A histidine on a helix of the CRISPR-associated endoribonuclease Cas2, flanked by lysine and glutamate side chains, marked the site addressed by a nanobody (VHH). Everything said here about structures and binding outcomes was computed, and none of it was measured.

Target sequence: MFVIVTYDIVEARSLNRIRRILRKYLTWTQNSVFEGNITEGKLHKCISEIENIIDNSEDSIYVYEIKNPNSIKKKCYGIDKYSDEMFI

Starting nanobody: EVQLQASGGGLVQAGGSLRLSCAASRSISGALLLGWYRQAPGKQRELVASITKKGSAEYPDSVKGRFAISRDNAENTVYLQMNSLKPEDTAVYYCNTFYSGGEDFWGQGTQVTVSS

Predicted starting complex, target first:
């Protein structure tokens, strides 16, 4: 499946740890955005690592699960730091 | 190193029930996520149940309402209760333990065969 993960993390130490976790599973596209193809099992493992760190009283994370990626058009304006290749 | 021993599989008629067990050699109380996966011949391995350290369980739509994962931290065992079994549930079922630091451990699997 294709997912987009967005987050708002208050503490800087937690933010850095969450970014390190997300890089293991997804591609960092913007300051608070990761995206990519992932299996359901790997997504659950990724979220379980993040839940072990976040403060539920002040941090938030949204996961958008997209069943059909072809129904979404992505347009980039400005610098495209993101590569579509499976392996770099 | 964690060793996982899955059991409870077998042959069952459609509409029947089975309970799978997975005994772990290491404490499961520290695991971030426990899971059951299945793989049918010629298909990719898929998640059928997961349960977090806090006890929150999740299921794909294909088994939701029919399967229930549970954990017994004292016995170091994770269970999968499978009800209303269908022929399409026929697969090898694997247990999985996932710990902090990304450590991922798999059992050898147990065969479940559902006849029509």
């Amino acid at each position: 499946m294709f997912v987009i993960v967005t987050y708002d993390i208050v503490e800087a130490r937690s933010l850095n740890r969450i970014r390190r976790i997300l890089r293991k599973y997804l591609t960092w596209t913007q300051n608070s955005v990761f995206e990519g193809n992932i299996t359901e099992g790997k997504l659950h493992k990724c979220i379980s690592e993040i839940e072990n760190i976040i403060d539920n009283s002040e941090d938030s994370i949204y996961v958008y699960e997209i069943k059909n990626p072809n129904s979404i058009k992505k347009k980039c304006y400005g610098i495209d730091k993101y590569s579509d290749e499976m392996f770099i | 190193e964690v060793q996982l021993q899955a059991s409870g599989g077998g042959l069952v008629q459609a509409g029947g029930s089975l309970r799978l067990s997975c005994a772990a050699s290491r404490s499961i109380s520290g695991a971030l996520l426990l899971g059951w996966y299945r793989q049918a011949p010629g298909k990719q391995r898929e998640l059928v149940a997961s349960i977090t350290k806090k006890g929150s369980a999740e299921y794909p739509d294909s088994v939701k309402g029919r399967f229930a994962i549970s954990r017994d931290n004292a016995e170091n065992t994770v269970y999968l209760q499978m009800n209303s079994l269908k022929p399409e549930d026929t697969a090898v079922y694997y247990c999985n333990t996932f710990y902090s630091g990304g450590e991922d451990f798999w059992g050898q699997g147990t065969q479940v065969t559902v006849s029509s």

Residues were numbered sequentially along each chain, not by an antibody scheme. The starting nanobody served as the working design, against which each trial was compared until another displaced it.

Trial 1 combined F98H+G102D+D104E in CDR3. Phe98 had packed against target Lys45 and Glu49, Gly102 had grazed Glu49, and Asp104 had formed a salt bridge with Lys45. Predicted affinity fell sharply. No reliable pose emerged, and the loss could not be assigned to any one replacement.

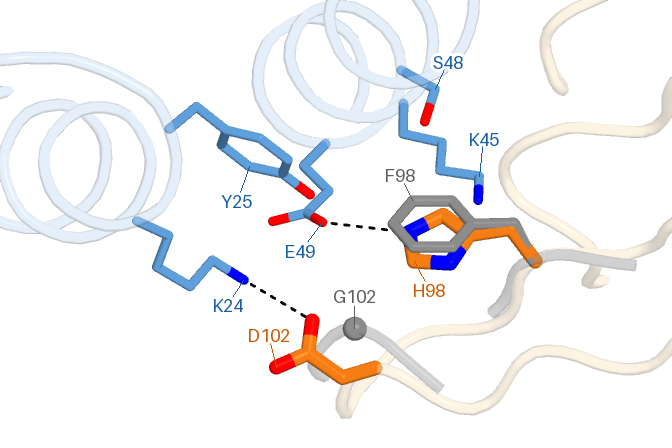
F98H and G102D near Lys45 and Glu49, with old side chains in gray, new ones in orange and target residues in blue. Throughout, dashed lines are the polar contacts of just the one model drawn; a bond that most other predictions lack is treated as absent in the text.

Trial 2 tested F98Q alone, removing the ring that lay against target Lys45 and Glu49. This was predicted to impair binding severely, and the binder's placement became uncertain. Glutamine probably could not match the broad surface that phenylalanine offered to the hydrocarbon stems of these charged residues.

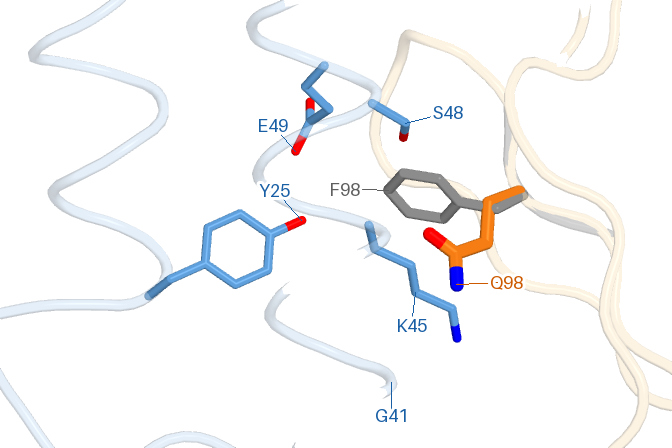
F98Q overlaid on the earlier pose, with target Lys45 and Glu49.

In trial 3, S50D replaced a CDR2 serine that hydrogen-bonded to target His44. The modelled interaction became much weaker, with no dependable pose. A carboxylate may have been too costly to bury where a small, neutral hydroxyl had fitted.

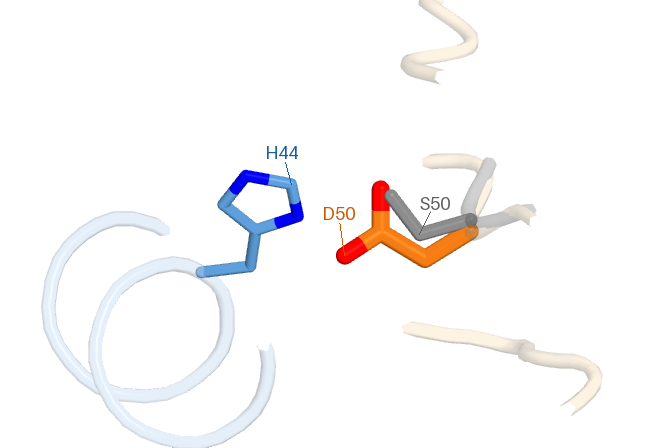
S50D overlaid on the earlier pose, with target His44.

Trial 4 introduced K54R+F98Q+D104E. Lys54 in CDR2 had only brushed target Asn56, while Phe98 and Asp104 both engaged target Lys45. The variant underperformed badly in silico and could not be placed with confidence. F98Q had done as much alone, so little was learned about its companions.

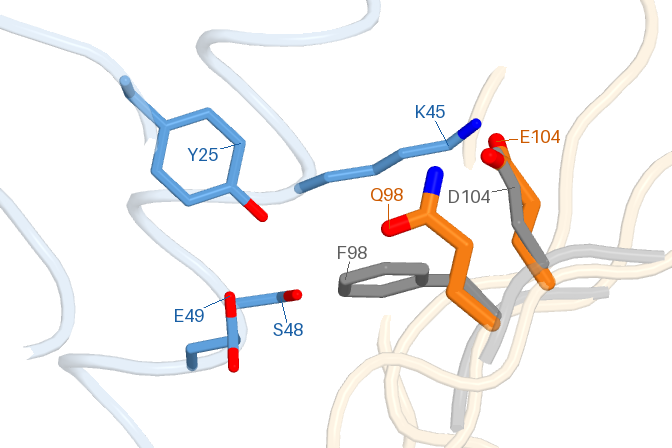
F98Q and D104E overlaid on the earlier pose, with target Lys45 and Glu49.

Trial 5 made L32E+S50T+F98P. Leu32 in CDR1 had rested on target Ser48, Glu49 and Asn52, Ser50 had bonded to His44, and Phe98 had covered Lys45 and Glu49. The set was predicted to be strongly deleterious, and no credible complex resulted. Loss of the ring or repulsion between Glu32 and target Glu49 could have contributed.

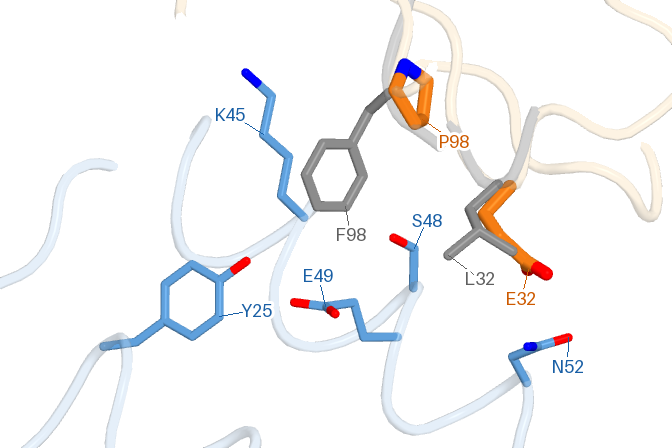
L32E and F98P overlaid on the earlier pose, with target Lys45, Glu49 and Asn52.

Trial 6 paired S56L+F98G. Ser56 in CDR2 had no stable target contact, whereas Phe98 lay on target Lys45 and Glu49. Predicted affinity dropped steeply, and the pose was unresolved. Removal of the aromatic side chain was the likelier cause, given trial 2.

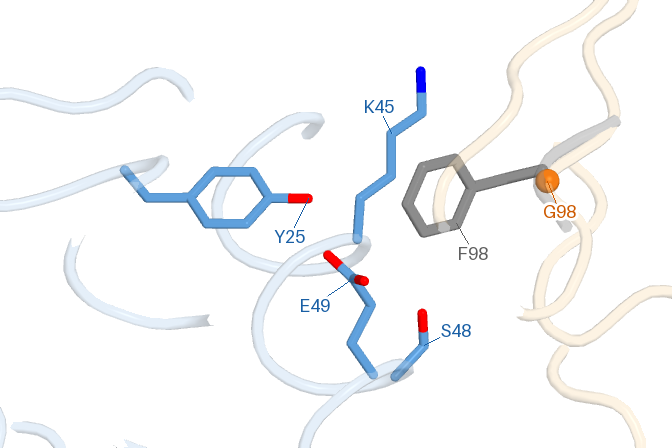
F98G overlaid on the earlier pose, with target Lys45 and Glu49.

Trial 7 applied L32V+L33I+G102N. The two CDR1 leucines together covered target His44, Lys45, Ser48, Glu49 and Asn52, and Gly102 lightly touched Glu49. The replacements were predicted to impair binding greatly, leaving no trustworthy pose. Valine and isoleucine remain hydrophobic but branch next to the backbone, which may have spoiled the fit, although G102N was not separately tested.

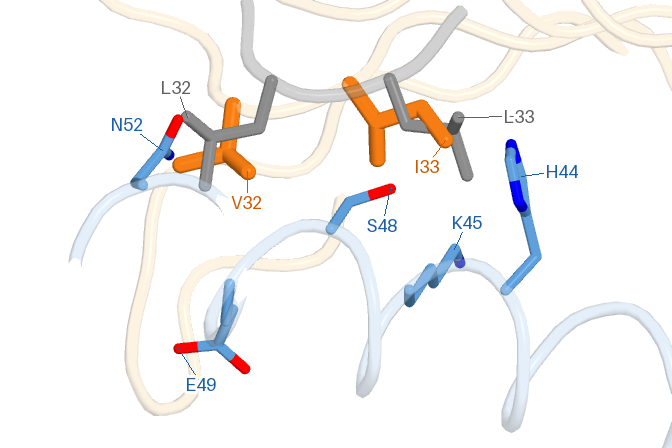
L33I and L32V beside target His44, Lys45, Ser48, Glu49 and Asn52.

In trial 8, L32I+L33N+E58D altered the same leucines and shortened Glu58 in CDR2, which packed against and hydrogen-bonded to target His44. The modelled interaction weakened greatly, and no binding mode was well defined. Reduced nonpolar coverage of the helix was one possible explanation.

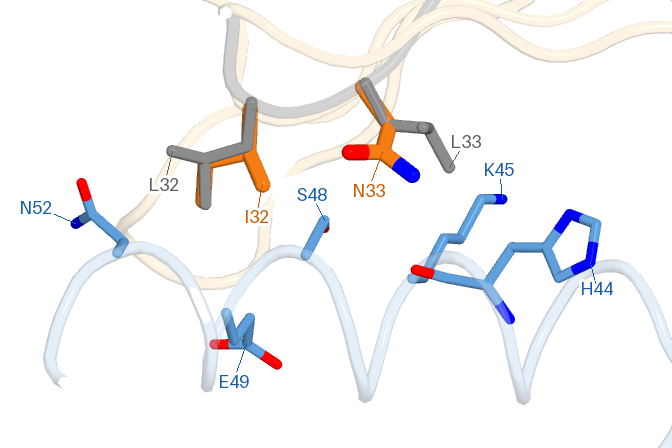
L33N and L32I overlaid on the earlier pose, with target His44, Lys45 and Glu49.

Trial 9 combined E58H+D104E, changing Glu58 at target His44 and Asp104 at target Lys45. The variant outperformed the start in silico and became the working design. His58 packed against and hydrogen-bonded to both Glu40 and His44 of the target, and Glu104 preserved the salt bridge. Framework Asp61 gained a salt bridge to target Lys67, while binder Leu47 and Ser50 lost their His44 contacts. Exchanging an acid for a hydrogen-bond donor near Glu40 plausibly helped, but neither replacement was isolated.

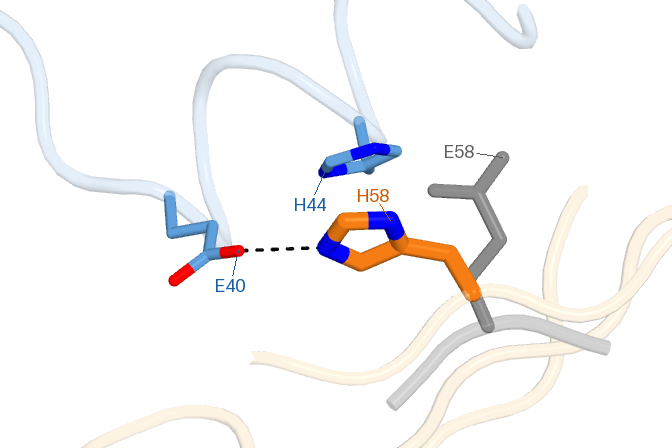
E58H beside target Glu40 and His44.

Trial 10 introduced L32H+H58S+E104Y. Leu32 had packed on target Ser48, Glu49 and Asn52, His58 had spanned Glu40 and His44, and Glu104 had paired with Lys45. Predicted affinity fell far below that of the working design. No reliable pose remained, perhaps because separate parts of the interface were disturbed at once.

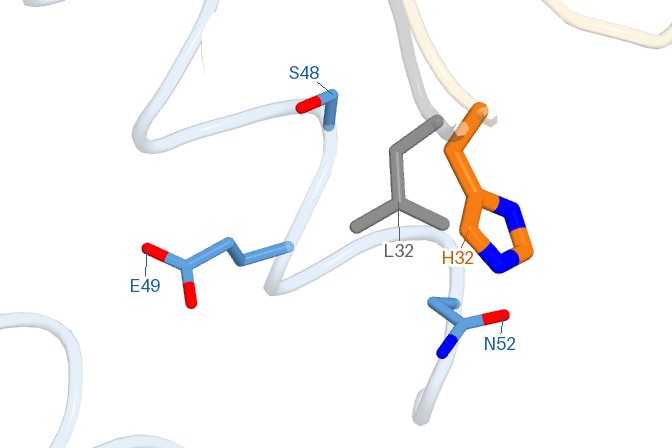
L32H overlaid on the earlier pose, with target Ser48, Glu49 and Asn52.

Trial 11 tested H58D+G102D, replacing the histidine at target Glu40 and His44 and the glycine at the edge of Glu49. The pair was predicted to be deleterious. Asp58 retained packing and a hydrogen bond with His44 but lost Glu40, and Asp102 made no lasting contact. Binder Leu47 and Ser50 regained His44. The result was consistent with Glu40 disfavoring a neighboring acid, though G102D may also have mattered.

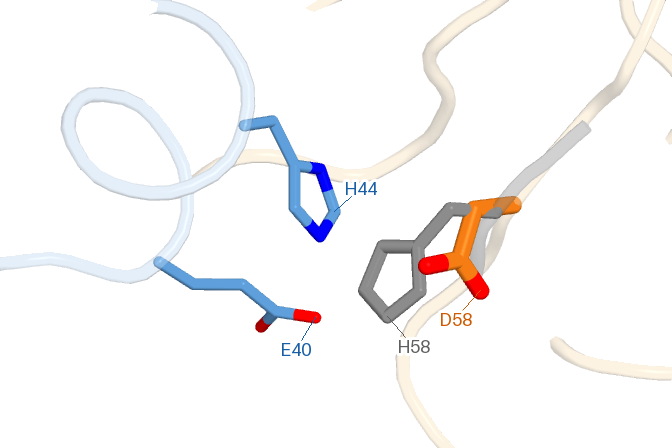
H58D beside target Glu40 and His44.

Trial 12 made the single replacement L33F, where leucine had packed against target His44, Lys45 and Ser48. Predicted affinity rose, and Phe33 was carried forward. The ring lay on His44 and Lys45, binder Ser50 recovered its hydrogen bond to His44, and binder Thr52 settled against His44 and Ser48. Leu32 lost target Ser48, Tyr37 lost target Gly41, and His58 no longer hydrogen-bonded to His44. The larger, flat side chain apparently reseated the binder more favorably on the helix.

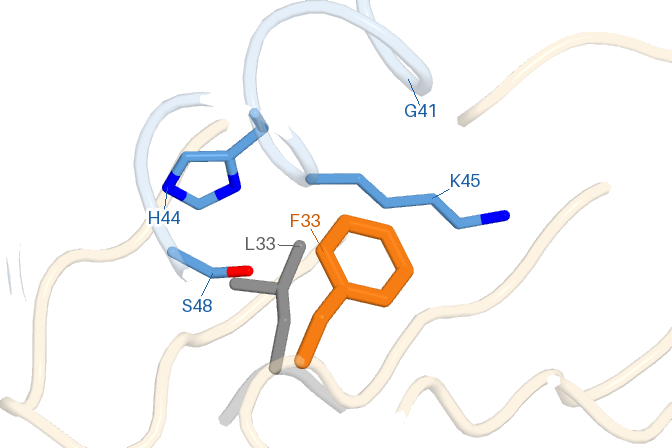
L33F with target Gly41, His44, Lys45 and Ser48.

Trial 13 applied S56M+H58Y+E104Q. Ser56 by then hydrogen-bonded to target His44, His58 bonded to Glu40 and packed on both residues, and Glu104 paired with Lys45. The modelled interaction became far weaker, and the complex lost definition. Removing the hydroxyl, imidazole and negative charge together probably disrupted too much of the polar network.

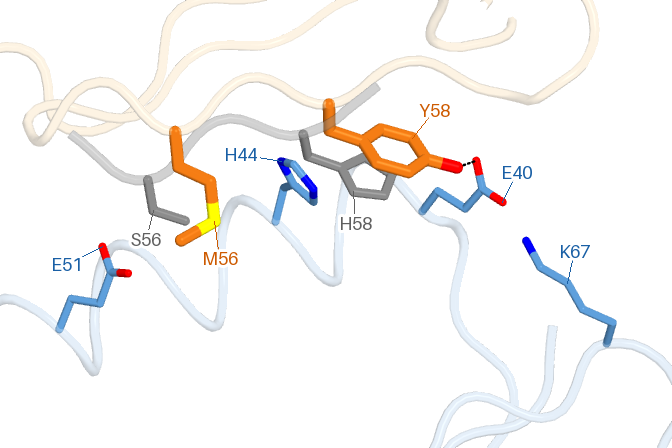
H58Y and S56M near target Glu40, His44 and Glu51.

Trial 14 introduced A57L+G101F+G102D. Ala57 in CDR2 had only skimmed target His44, and neither CDR3 glycine held a steady contact. The combination was predicted to improve binding and became the working design. Phe101 packed against target Lys24 and Tyr25, whereas Leu57 stayed marginal and Asp102 remained unengaged. Ser56 lost a backbone hydrogen bond to His44. The new aromatic contact was the most plausible source of the gain, although it was not isolated.

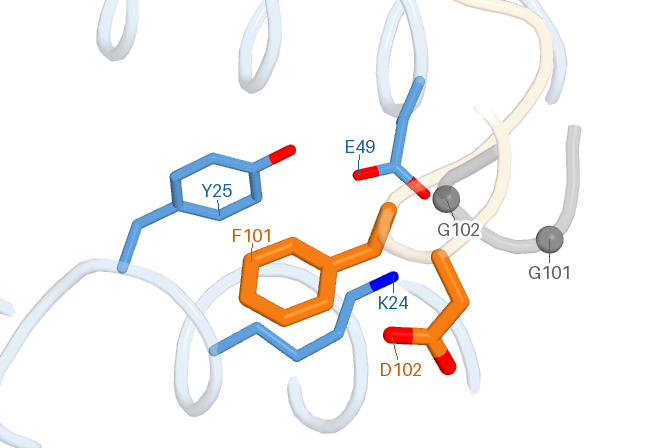
G101F and G102D near target Lys24, Tyr25 and Glu49, with the old binder overlaid on the new pose.

Trial 15 paired S56Q+F101E. Ser56 had hydrogen-bonded to target His44 and Glu51, and Phe101 had rested on Lys24 and Tyr25. The variant underperformed by a wide margin in silico. Gln56 bonded to and packed on Glu51 but lost His44, while Glu101 merely grazed Lys24 and Glu49. An acid seemed a poor substitute for the ring, even near a lysine, but either replacement could have driven the decline.

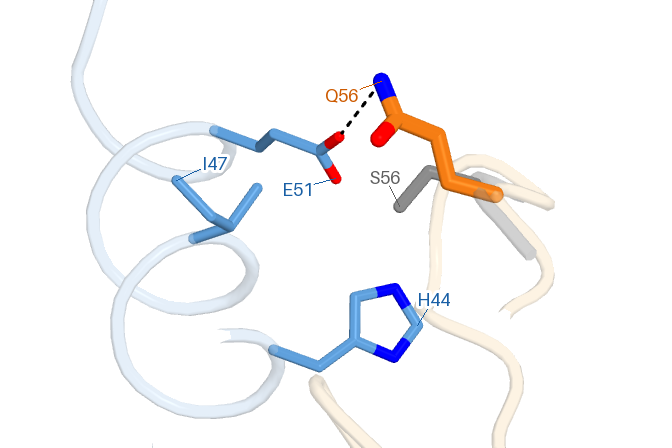
S56Q beside target His44, Ile47 and Glu51.

Trial 16 tested F33Q, exchanging the ring on target His44 and Lys45 for an amide. This was predicted to impair binding. Gln33 hydrogen-bonded to the backbone of His44 and packed on Lys45 and Ser48. Binder Ser50, Thr52 and Ser56 lost contacts with His44, while Leu47 and His58 regained theirs and Tyr37 returned to target Gly41. The new hydrogen bond apparently did not compensate for the lost aromatic packing and the shift in CDR2.

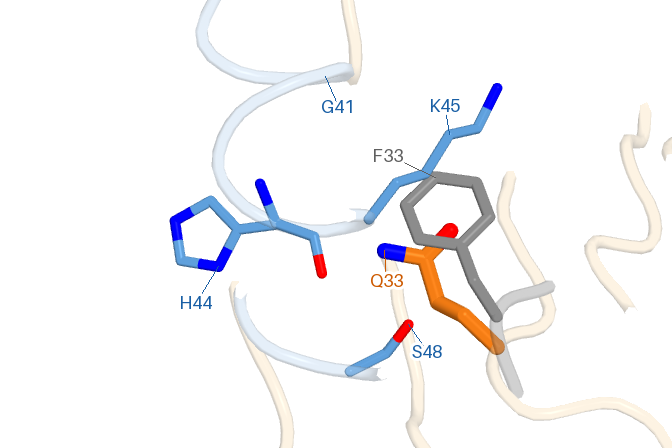
F33Q with target Gly41, His44, Lys45 and Ser48.

The best design overall came from trial 14 and carried L33F+A57L+E58H+G101F+G102D+D104E. Its predicted binding was far stronger than that of the start, and its interface was modelled with confidence.

Final nanobody: EVQLQASGGGLVQAGGSLRLSCAASRSISGALFLGWYRQAPGKQRELVASITKKGSLHYPDSVKGRFAISRDNAENTVYLQMNSLKPEDTAVYYCNTFYSFDEEFWGQGTQVTVSS

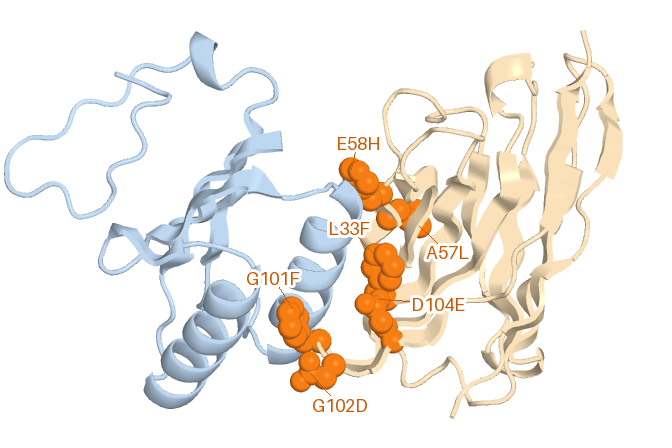
The final complex, with the target in pale blue, the binder in pale orange and side chains differing from the start as orange spheres.

The predictions favored a binder that covered target His44, Lys45 and Glu49 with aromatic rings at positions 33 and 98, the two preferences best supported by single replacements. Around His44, they favored small hydroxyl side chains at 50 and 56 and a histidine at 58 that also reached target Glu40. Target Lys45 paired with an acid at 104 and took hydrogen bonds from binder Tyr37 and Asn96. Leu32 against target Glu49 and Asn52, Phe101 against Lys24 and Tyr25, and Asp61 opposite Lys67 completed the preferred arrangement. The predictions disfavored glutamine at 33 or 98 and aspartate at 50. On weaker evidence from combined replacements, they also argued against acids at 58 or 101, changes to Leu32, and loss of the charge at 104.